# Side-chain swaps in an antibody Fv against a chitin-binding domain protein

The target is a chitin-binding type-2 domain-containing protein from Pterygota.

Target sequence (residues unprefixed): MEFPLLLLTLGIPIIIYVNAQTEKNSSEPLPYPTYERIPRGLTFTCKSRGPGYFADPEAGCQVWHWCLPSGAKYSFLCPNGTLFNQRVRVCDWWFNVDCMDAPNNYNVNDDLYKNADGKPI

Starting Fv (heavy chain H:, light chain L:, each numbered sequentially): VH: EVQLVQSGAEVKKPGASVKVSCKASGYNFRYYIIHWVRQAPGQGLEWIGGILPINGRPKYRQKFQGRVTMTADTSTSTVYMELSSLRSEDTAVYYCARERPSYSGRRYTIFLDVWGQGTLVTVSS VL: DVQVTQSPSSLSASVGDRVTITCRSSQSLSYGTAPYYVSWYLHKPGKAPQLLIYENSNRASGVPDRFSGSGSGTDFTLTISSLQPEDFATYYCMQTRYSPFTFGQGTKVEIK

Predicted complex (target, then binder):
């Protein structure tokens, strides 16, 4: 998509049409990842973790993992422009998510898979 | 051209506050965190905190929690850092810097790619 | 907080010398492989800090080939292959894997 770039000099208006919007967008990185698939080589593991939902900081929190009580792992990719918000355990707009802080909030999972008495199911 | 231009030098007495501005240009101001880093005389660089302009939410190094306030004005593309209850130890050059995310190697990392020229704050009794 | 320690704190060198600066972190600055959460900055008195190297080994735009970064885990090195007059400055590494972000204490490179 192209937009006109108006360059004005004193007393001589010059209208220059350039592909500036496209060039800005293509040269400036997005403030969030846009993975088409879960990246290979992520090091997250469910080992030594309780069950729950875990943002993956390696993948900028666009990836999150579901650890079952059995220890099985399933991994998911938030839609582009959203990241996994660990505090509330949903994909949320990227600007609402502090990805670096996500591991400090993994303990929100401590209430999952428990009966009414707070005992593991 | 991406630029960060800071306000001029300040001289303050102990117990006062200082507010330093950082005006951004040449990029989408709302989308990138601006960090604040200071250097006291004879010392290294010290990270203070940062703010994401689109949501106006700051994050502060705990050492400064309670004394620092960061704000962003999207209409002027300007961030501000205010430091209160100044002490002589707060004498430093204060820099703003833009966070740049990177996804090299299919992983998310960050670094500070553009810096302001610095603002000297002198606290003297 | 993650401690980042640079070595040496200062050095004297001549134009044309090879210079190495090391940066050691109290915690690993990777998830076992690249990318590494280390960047290097050049700082001259009265000037803004300047990004040299990001992700341990990538030169920032406009940074000459004589600058290179290497290392892994907790140990990282900035190398200047042939020191030039404009390279006399203080150099900092910074880690960005853990909050708060922390810098090394700096390495001052001086004219011999």
């Amino acid at each position: 998509m192209e937009f006109p770039l108006l360059l004005l000099t004193l007393g001589i208006p010059i209208i220059i049409y350039v592909n500036a919007q496209t060039e800005k967008n293509s040269s400036e990185p997005l403030p969030y990842p846009t993975y088409e698939r879960i990246p290979r080589g992520l090091t997250f593991t469910c080992k030594s973790r309780g069950p729950g939902y875990f943002a993956d900081p390696e993948a900028g929190c666009q990836v999150w993992h579901w650890c079952l009580p059995s220890g099985a792992k399933y991994s998911f990719l938030c839609p582009n422009g959203t990241l996994f918000n660990q505090r509330v355990r949903v994909c949320d707009w990227w600007f609402n998510v502090d990805c670096m802080d996500a591991p400090n909030n993994y303990n929100v999972n401590d209430d999952l898979y428990k009966n009414a008495d707070g005992k593991p199911i | 051209e991406v630029q960060l231009v800071q306000s001029g030098a300040e001289v303050k007495k102990p117990g006062a506050s200082v507010k330093v501005s950082c005006k951004a240009s040449g990029y989408n101001f709302r989308y990138y965190i601006i960090h604040w880093v200071r250097q006291a005389p004879g010392q290294g660089l010290e990270w203070i905190g940062g703010i994401l302009p689109i949501n106006g939410r700051p994050k502060y190094r705990q050492k400064f929690q309670g004394r620092v306030t960061m704000t962003a004005d999207t209409s002027t593309s300007t961030v501000y850092m205010e430091l209160s209850s100044l002490r002589s130890e707060d004498t430093a050059v204060y820099y703003c810097a833009r966070e740049r995310p990177s996804y090299s190697g299919r992983r998310y990392t960050i670094f500070l790619d553009v810096w302001g020229q610095g603002t000297l704050v002198t606290v003297s009794s | 907080d993650v401690q980042v320690t640079q070595s040496p704190s200062s050095l004297s060198a001549s134009v044309g010398d090879r210079v190495t600066i090391t940066c050691r972190s109290s915690q690993s600055l990777s998830y076992g492989t690249a990318p590494y959460y280390v960047s290097w900055y050049l700082h001259k008195p009265g000037k803004a800090p300047q990004l040299l190297i990001y992700e341990n080994s990538n030169r920032a735009s406009g940074v000459p080939d004589r600058f290179s970064g290497s290392g892994s885990g907790t140990d990282f090195t900035l190398t200047i292959s042939s020191l030039q007059p404009e390279d006399f400055a203080t150099y900092y590494c910074m880690q960005t894997r853990y909050s708060p972000f922390t810098f090394g204490q700096g390495t001052k490179v001086e004219i011999k």

Every structure and binding outcome here is a computed prediction, with no measurement behind it.

## Step 1

Would H:p.Tyr103Arg tighten or loosen the predicted grip on the target?

Result: Loosen it. The tyrosine packs against Tyr32 and Pro33 and hydrogen-bonds to the Tyr32 backbone, whereas arginine rests only on Pro29. A charged side chain probably suits this proline-rich stretch poorly. The starting design stays.

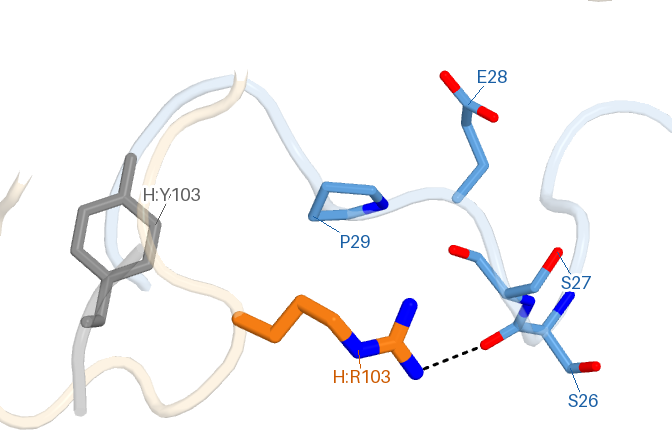
H:p.Tyr103Arg near Glu28 and Pro29, with the old side chain gray, the new one orange and target residues blue. These views use one predicted model apiece and draw its polar contacts as dashes; the description keeps to bonds found in a majority of the models.

## Step 2

Does H:p.Asn28Thr/H:p.Tyr103Phe/H:p.Ile110Arg reduce binding?

Result: No, it increases predicted binding, and all three swaps carry forward. H:Asn28 has no steady contact, but H:Thr28 hydrogen-bonds to Glu28 through backbone and side chain. H:Phe103 gives up the hydrogen bond to Tyr32 and extends its packing to Pro31. H:Arg110, like isoleucine, only grazes Met100.

Elsewhere, Glu28 gains a hydrogen bond from H:Tyr32 and loses its salt bridge with H:Arg98, while H:Arg107 stops packing against Glu58. No single swap can take the credit.

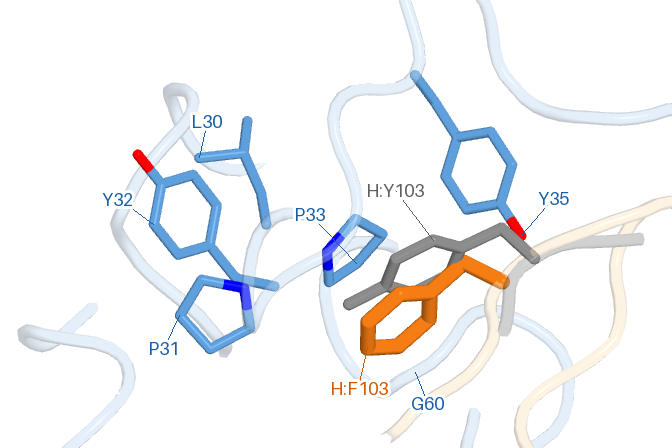
H:p.Tyr103Phe beside Pro31, Tyr32 and Pro33.

## Step 3

With H:p.Arg110Leu, does the binder hold the target any differently?

Result: Yes, its modelled hold weakens, so arginine stays. Leucine loses a faint contact with Met100, too small a change to explain the outcome well.

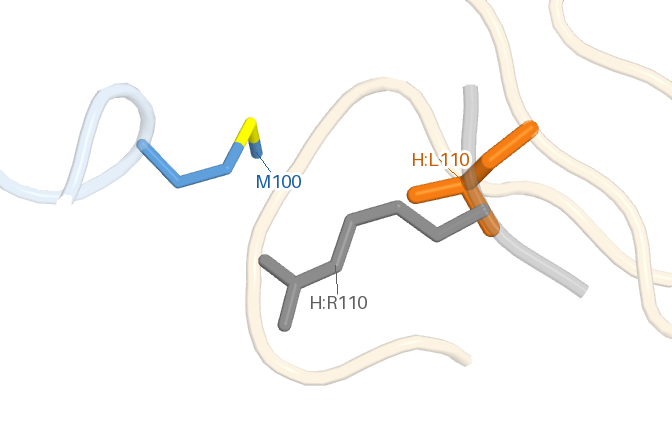
H:p.Arg110Leu near Met100.

## Step 4

Does L:p.Gly32Gln weaken binding?

Result: Yes, it is predicted to, and glycine remains. Glycine brushes Thr43, while glutamine finds no lasting partner. The contacts explain little, though the loop may need glycine's small size or flexibility.

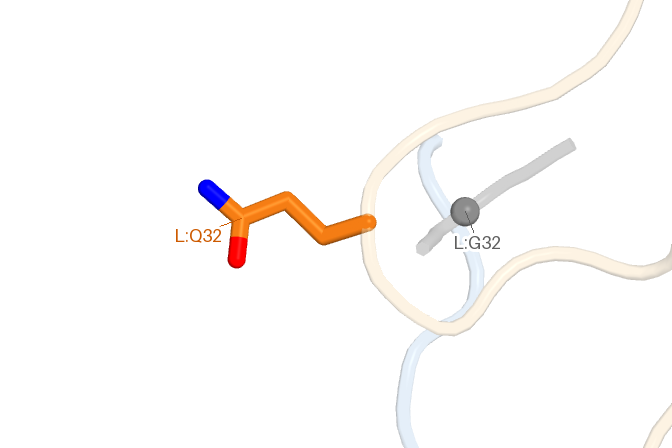
L:p.Gly32Gln, with no target residue close enough to draw.

## Step 5

What does H:p.Leu52Ser/L:p.Gly32Arg do to the interaction?

Result: It greatly loosens the predicted interaction, and both swaps are dropped. H:Leu52 lies against Trp94 and Phe95, contacts that the small, polar serine loses. L:Arg32 merely skims Gly41 as well as Thr43, and H:Lys59 gains a salt bridge with Asp101. Lost hydrophobic packing is a plausible cause, although replacing the glycine may contribute.

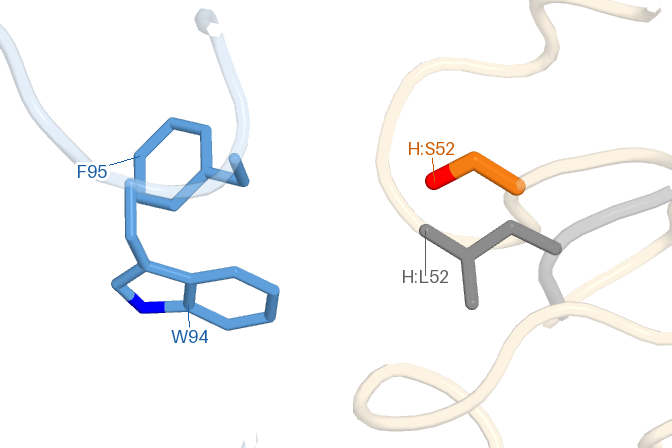
H:p.Leu52Ser beside Trp94 and Phe95.

## Step 6

Does H:p.Thr28His weaken or strengthen the binder's grip?

Result: It weakens the computed grip, so threonine stays. The hydrogen bonds to Glu28 give way to a glancing touch, perhaps because the bulky ring fits poorly beside that glutamate.

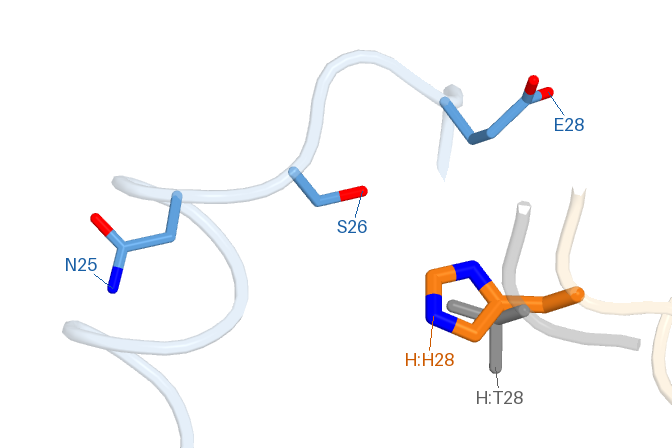
H:p.Thr28His near Asn25, Ser26 and Glu28.

## Step 7

Would H:p.Arg100Tyr tighten or loosen the grip?

Result: Tighten it, by prediction, making this the best design so far. Both side chains lie against Pro29, and H:Tyr32 now packs there too. An uncharged surface probably complements the nonpolar proline ring better than arginine does.

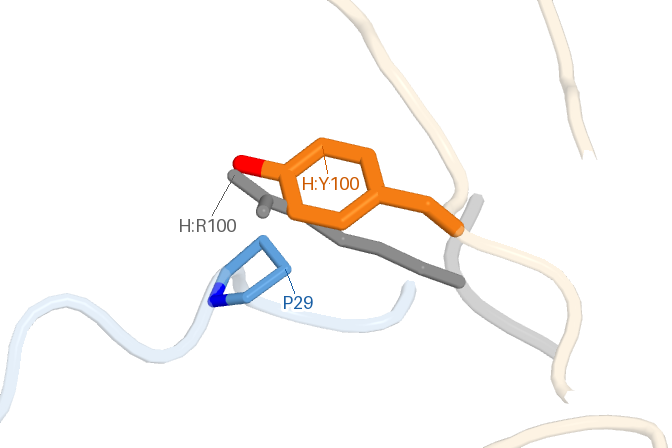
H:p.Arg100Tyr beside Pro29.

## Step 8

Does H:p.Tyr31Phe/L:p.Phe101Met reduce binding?

Result: No, predicted binding roughly holds, and neither swap is adopted. H:Phe31 keeps the packing against Pro31 and Trp94, suggesting that the hydroxyl is dispensable. L:Met101 loses the phenylalanine's contact with Met100, possibly offset by new packing of H:Tyr108 against Met100 and H:Arg106 against Pro39.

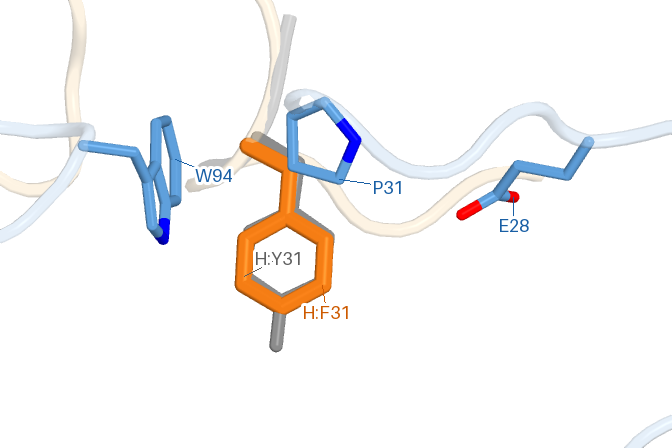
H:p.Tyr31Phe with Glu28, Pro31 and Trp94.

## Step 9

With H:p.Thr28Asn/H:p.Tyr31Val, does the binder hold on any differently?

Result: Yes, it is expected to hold less well, and the pair is set aside. H:Asn28 bonds to Glu28 through its backbone only, and H:Tyr32 loses its own bond to that glutamate. H:Val31 still meets Pro31 and Trp94. Either the thinner hydrogen-bond network or valine's smaller surface could be responsible.

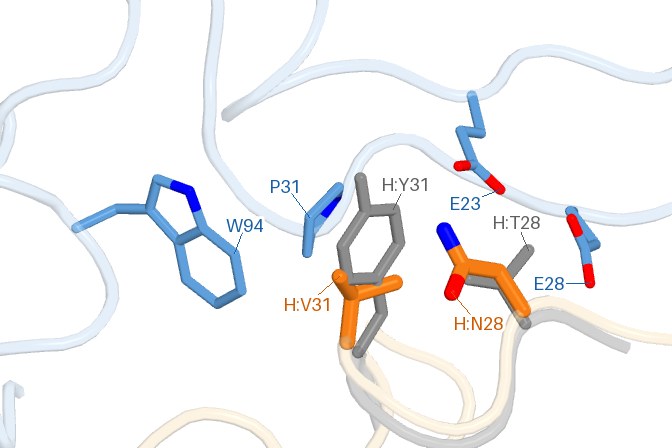
H:p.Thr28Asn/H:p.Tyr31Val near Glu28, Pro31 and Trp94.

## Step 10

Does H:p.Tyr100Asp/L:p.Tyr31Met weaken binding?

Result: Yes, predicted binding falls sharply, so both tyrosines stay. H:Asp100 scarcely reaches Pro29, where the ring packs. L:Met31 keeps the contact with Glu58 but loses Thr43, and H:Arg107 leaves Leu42. A short, charged side chain seems a poor partner for proline, though the two swaps are not separated.

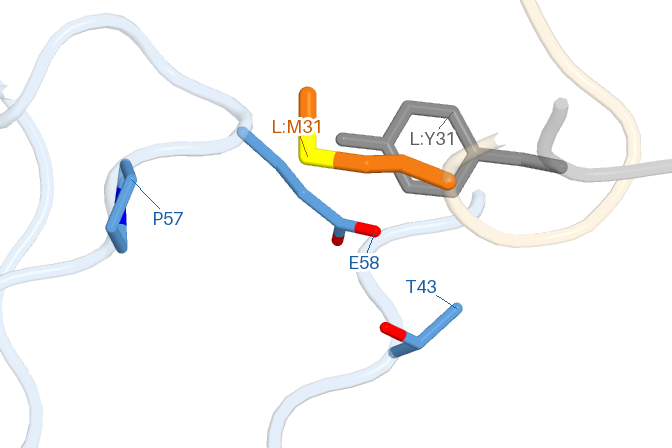
L:p.Tyr31Met with Thr43, Pro57 and Glu58.

## Step 11

What does H:p.Asn55Tyr/L:p.Tyr37Arg/L:p.Phe101Leu do to the interaction?

Result: It loosens the modelled interaction greatly, and none of it is kept. Beforehand, H:Asn55 hydrogen-bonds to the Phe95 backbone, L:Tyr37 grazes Glu58 and L:Phe101 rests on Met100. The variant cannot be placed reliably on the target, so its contacts and the cause remain uncertain.

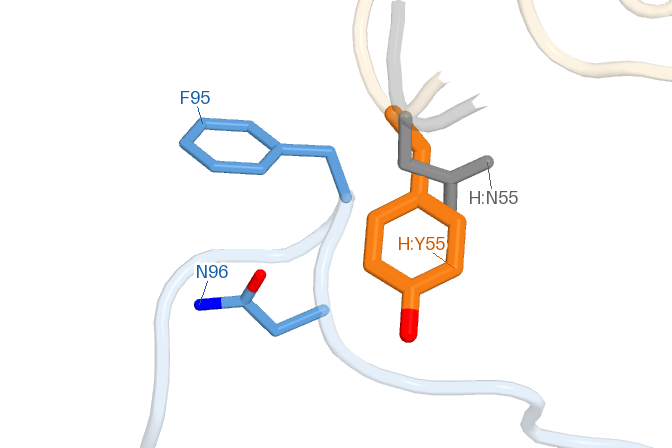
H:p.Asn55Tyr near Phe95 and Asn96.

## Step 12

Is the grip weakened or strengthened by H:p.Leu52Thr?

Result: Weakened, in the prediction, so leucine stays. Packing against Trp94 and Phe95 shrinks to a light touch on Phe95, suggesting that this aromatic patch needs a larger nonpolar partner. H:Tyr31 also loses Trp94, H:Arg107 loses Leu42 and L:Tyr31 loses Thr43. New contacts with Asn96, Pro39 and Cys99 do not compensate.

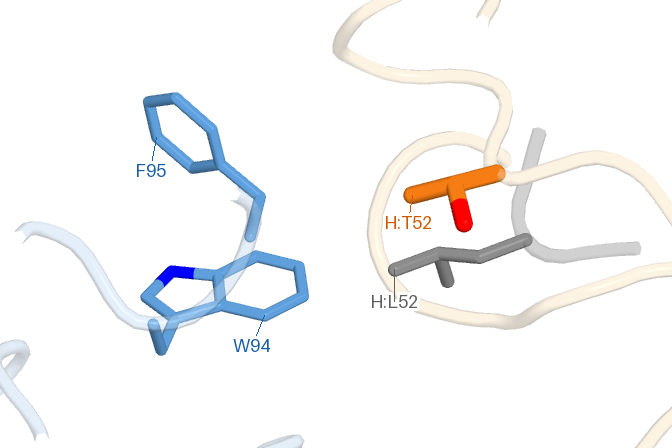
H:p.Leu52Thr beside Trp94 and Phe95.

## Step 13

Would H:p.Arg107Met tighten or loosen the grip?

Result: It is predicted to loosen it, and arginine is retained. Arginine hydrogen-bonds to the backbones of Arg40 and Gly41, bonds to Tyr35 through its own backbone, and lies against Leu42 and Glu58. Methionine only brushes Glu58, probably because it lacks the side-chain hydrogen-bond donors that anchor this position.

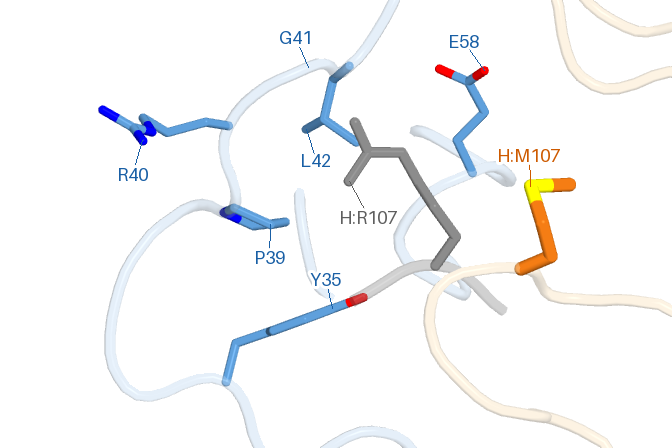
H:p.Arg107Met among Tyr35, Arg40, Gly41, Leu42 and Glu58.

## Step 14

Does H:p.Tyr31Met/H:p.Asn55Met reduce binding?

Result: Yes, it greatly reduces computed binding, and both swaps are discarded. H:Met31 preserves contact with Pro31 and Trp94. H:Met55 packs against Phe95 but cannot replace asparagine's hydrogen bond to its backbone, and H:Ile54 loses Trp94. The missing bond, the missing aromatic ring or both may matter.

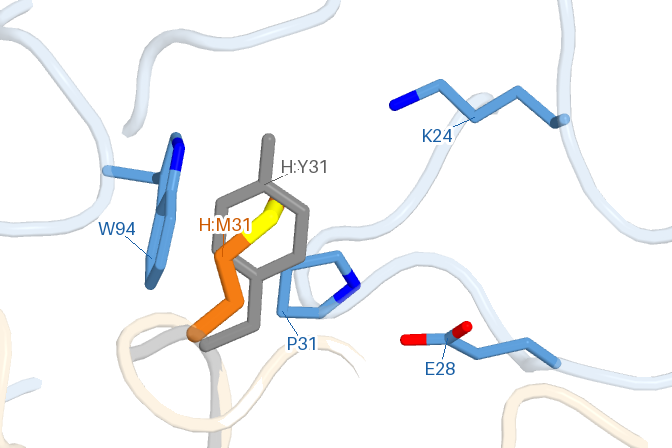
H:p.Tyr31Met with Glu28, Pro31 and Trp94.

## Step 15

With H:p.Thr28Gly/H:p.Arg107Leu, does the binder hold on any differently?

Result: Yes, its predicted hold slackens, and neither swap is kept. H:Gly28 retains only the backbone bond to Glu28. H:Leu107 packs against Glu58 but loses Leu42 and all of arginine's hydrogen bonds. H:Tyr32 no longer bonds to Glu28, and H:Ile54 leaves Trp94. Both swaps remove polar anchors, so they plausibly share the cost.

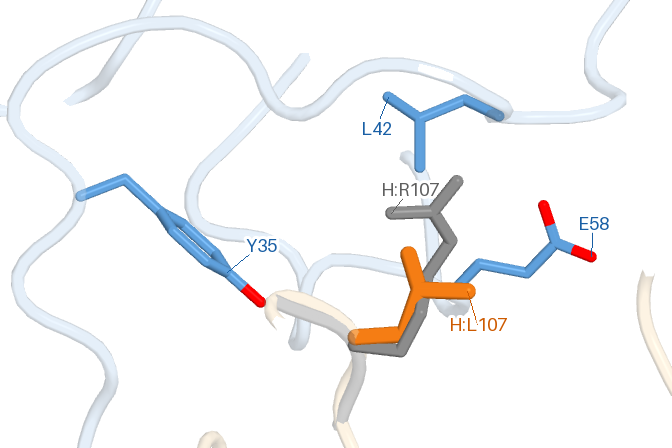
H:p.Arg107Leu with Tyr35, Leu42 and Glu58.

## Step 16

Does H:p.Tyr32Phe/H:p.Tyr100Leu/H:p.Phe103Val weaken binding?

Result: No, predicted binding looks about the same, and the best design so far stands. H:Phe32 still packs against Glu28 and Pro31 but loses the hydrogen bond to Glu28 and all contact with Pro29. H:Leu100 keeps Pro29, and H:Val103 shifts there from Pro31, Tyr32 and Pro33. The contacts do not explain why these losses are tolerated.

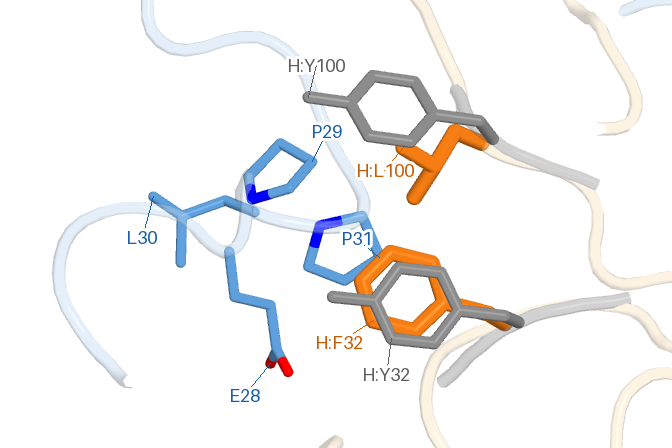
H:p.Tyr32Phe/H:p.Tyr100Leu along Glu28, Pro29, Leu30 and Pro31.

## Step 17

What does L:p.Tyr31Leu/L:p.Tyr37Met do to the interaction?

Result: It tightens the predicted interaction, and both swaps are kept. L:Leu31 retains Glu58 and trades Thr43 for Pro57 and Met100. L:Met37 exchanges a faint touch on Glu58 for packing against Met100, which H:Tyr108 joins and L:Phe101 leaves. H:Arg57 gains a hydrogen bond to Asn96, and H:Arg106 packs against Tyr35. A hydrophobic cluster around Met100 may explain the pair's benefit.

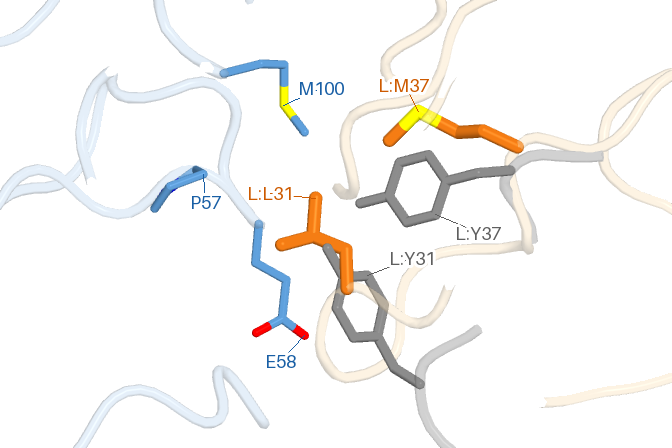
L:p.Tyr31Leu/L:p.Tyr37Met with Pro57, Glu58 and Met100.

## What this target wants from a binder

The best design overall combines steps 2, 7 and 17: H:p.Asn28Thr/H:p.Arg100Tyr/H:p.Tyr103Phe/H:p.Ile110Arg/L:p.Tyr31Leu/L:p.Tyr37Met. It is predicted to bind far better than the start, with a confidently modelled interface.

Final sequence: VH: EVQLVQSGAEVKKPGASVKVSCKASGYTFRYYIIHWVRQAPGQGLEWIGGILPINGRPKYRQKFQGRVTMTADTSTSTVYMELSSLRSEDTAVYYCAREYPSFSGRRYTRFLDVWGQGTLVTVSS VL: DVQVTQSPSSLSASVGDRVTITCRSSQSLSLGTAPYMVSWYLHKPGKAPQLLIYENSNRASGVPDRFSGSGSGTDFTLTISSLQPEDFATYYCMQTRYSPFTFGQGTKVEIK

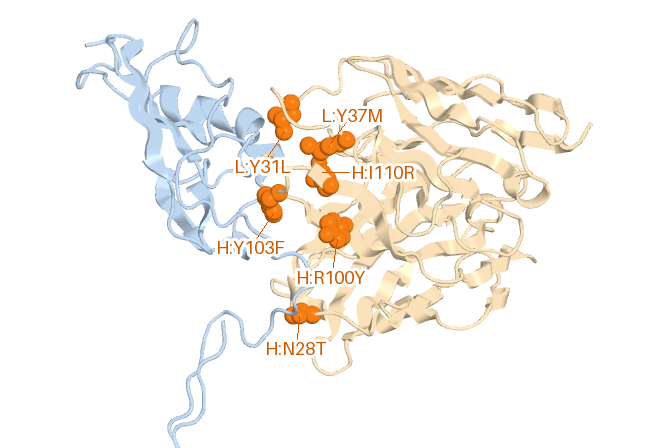
The whole final complex, with the target pale blue, the binder pale orange and side chains that differ from the start as orange spheres.

Along the target's Glu28 to Pro33 stretch, the predictions favor a small hydrogen-bonding residue, H:Thr28, beside the glutamate, and uncharged packing from H:Tyr100 and H:Phe103 against the prolines. Those rings may not be essential, since aliphatic replacements hold level in one combination.

At Trp94 and Phe95, they favor hydrophobic H:Leu52. Combined swaps also point, less firmly, to a ring like that of H:Tyr31 and to the hydrogen bond from H:Asn55.

H:Arg107 supplies donors for the Arg40 and Gly41 backbones and a positive charge for Glu58. Around Met100, the predictions prefer nonpolar L:Leu31 and L:Met37, tested only together, and H:Arg110 over leucine.

They disfavor small polar replacements for H:Leu52, nonpolar ones for H:Arg107, charges facing the prolines, larger residues in place of L:Gly32, and giving up the threonine that bonds to Glu28.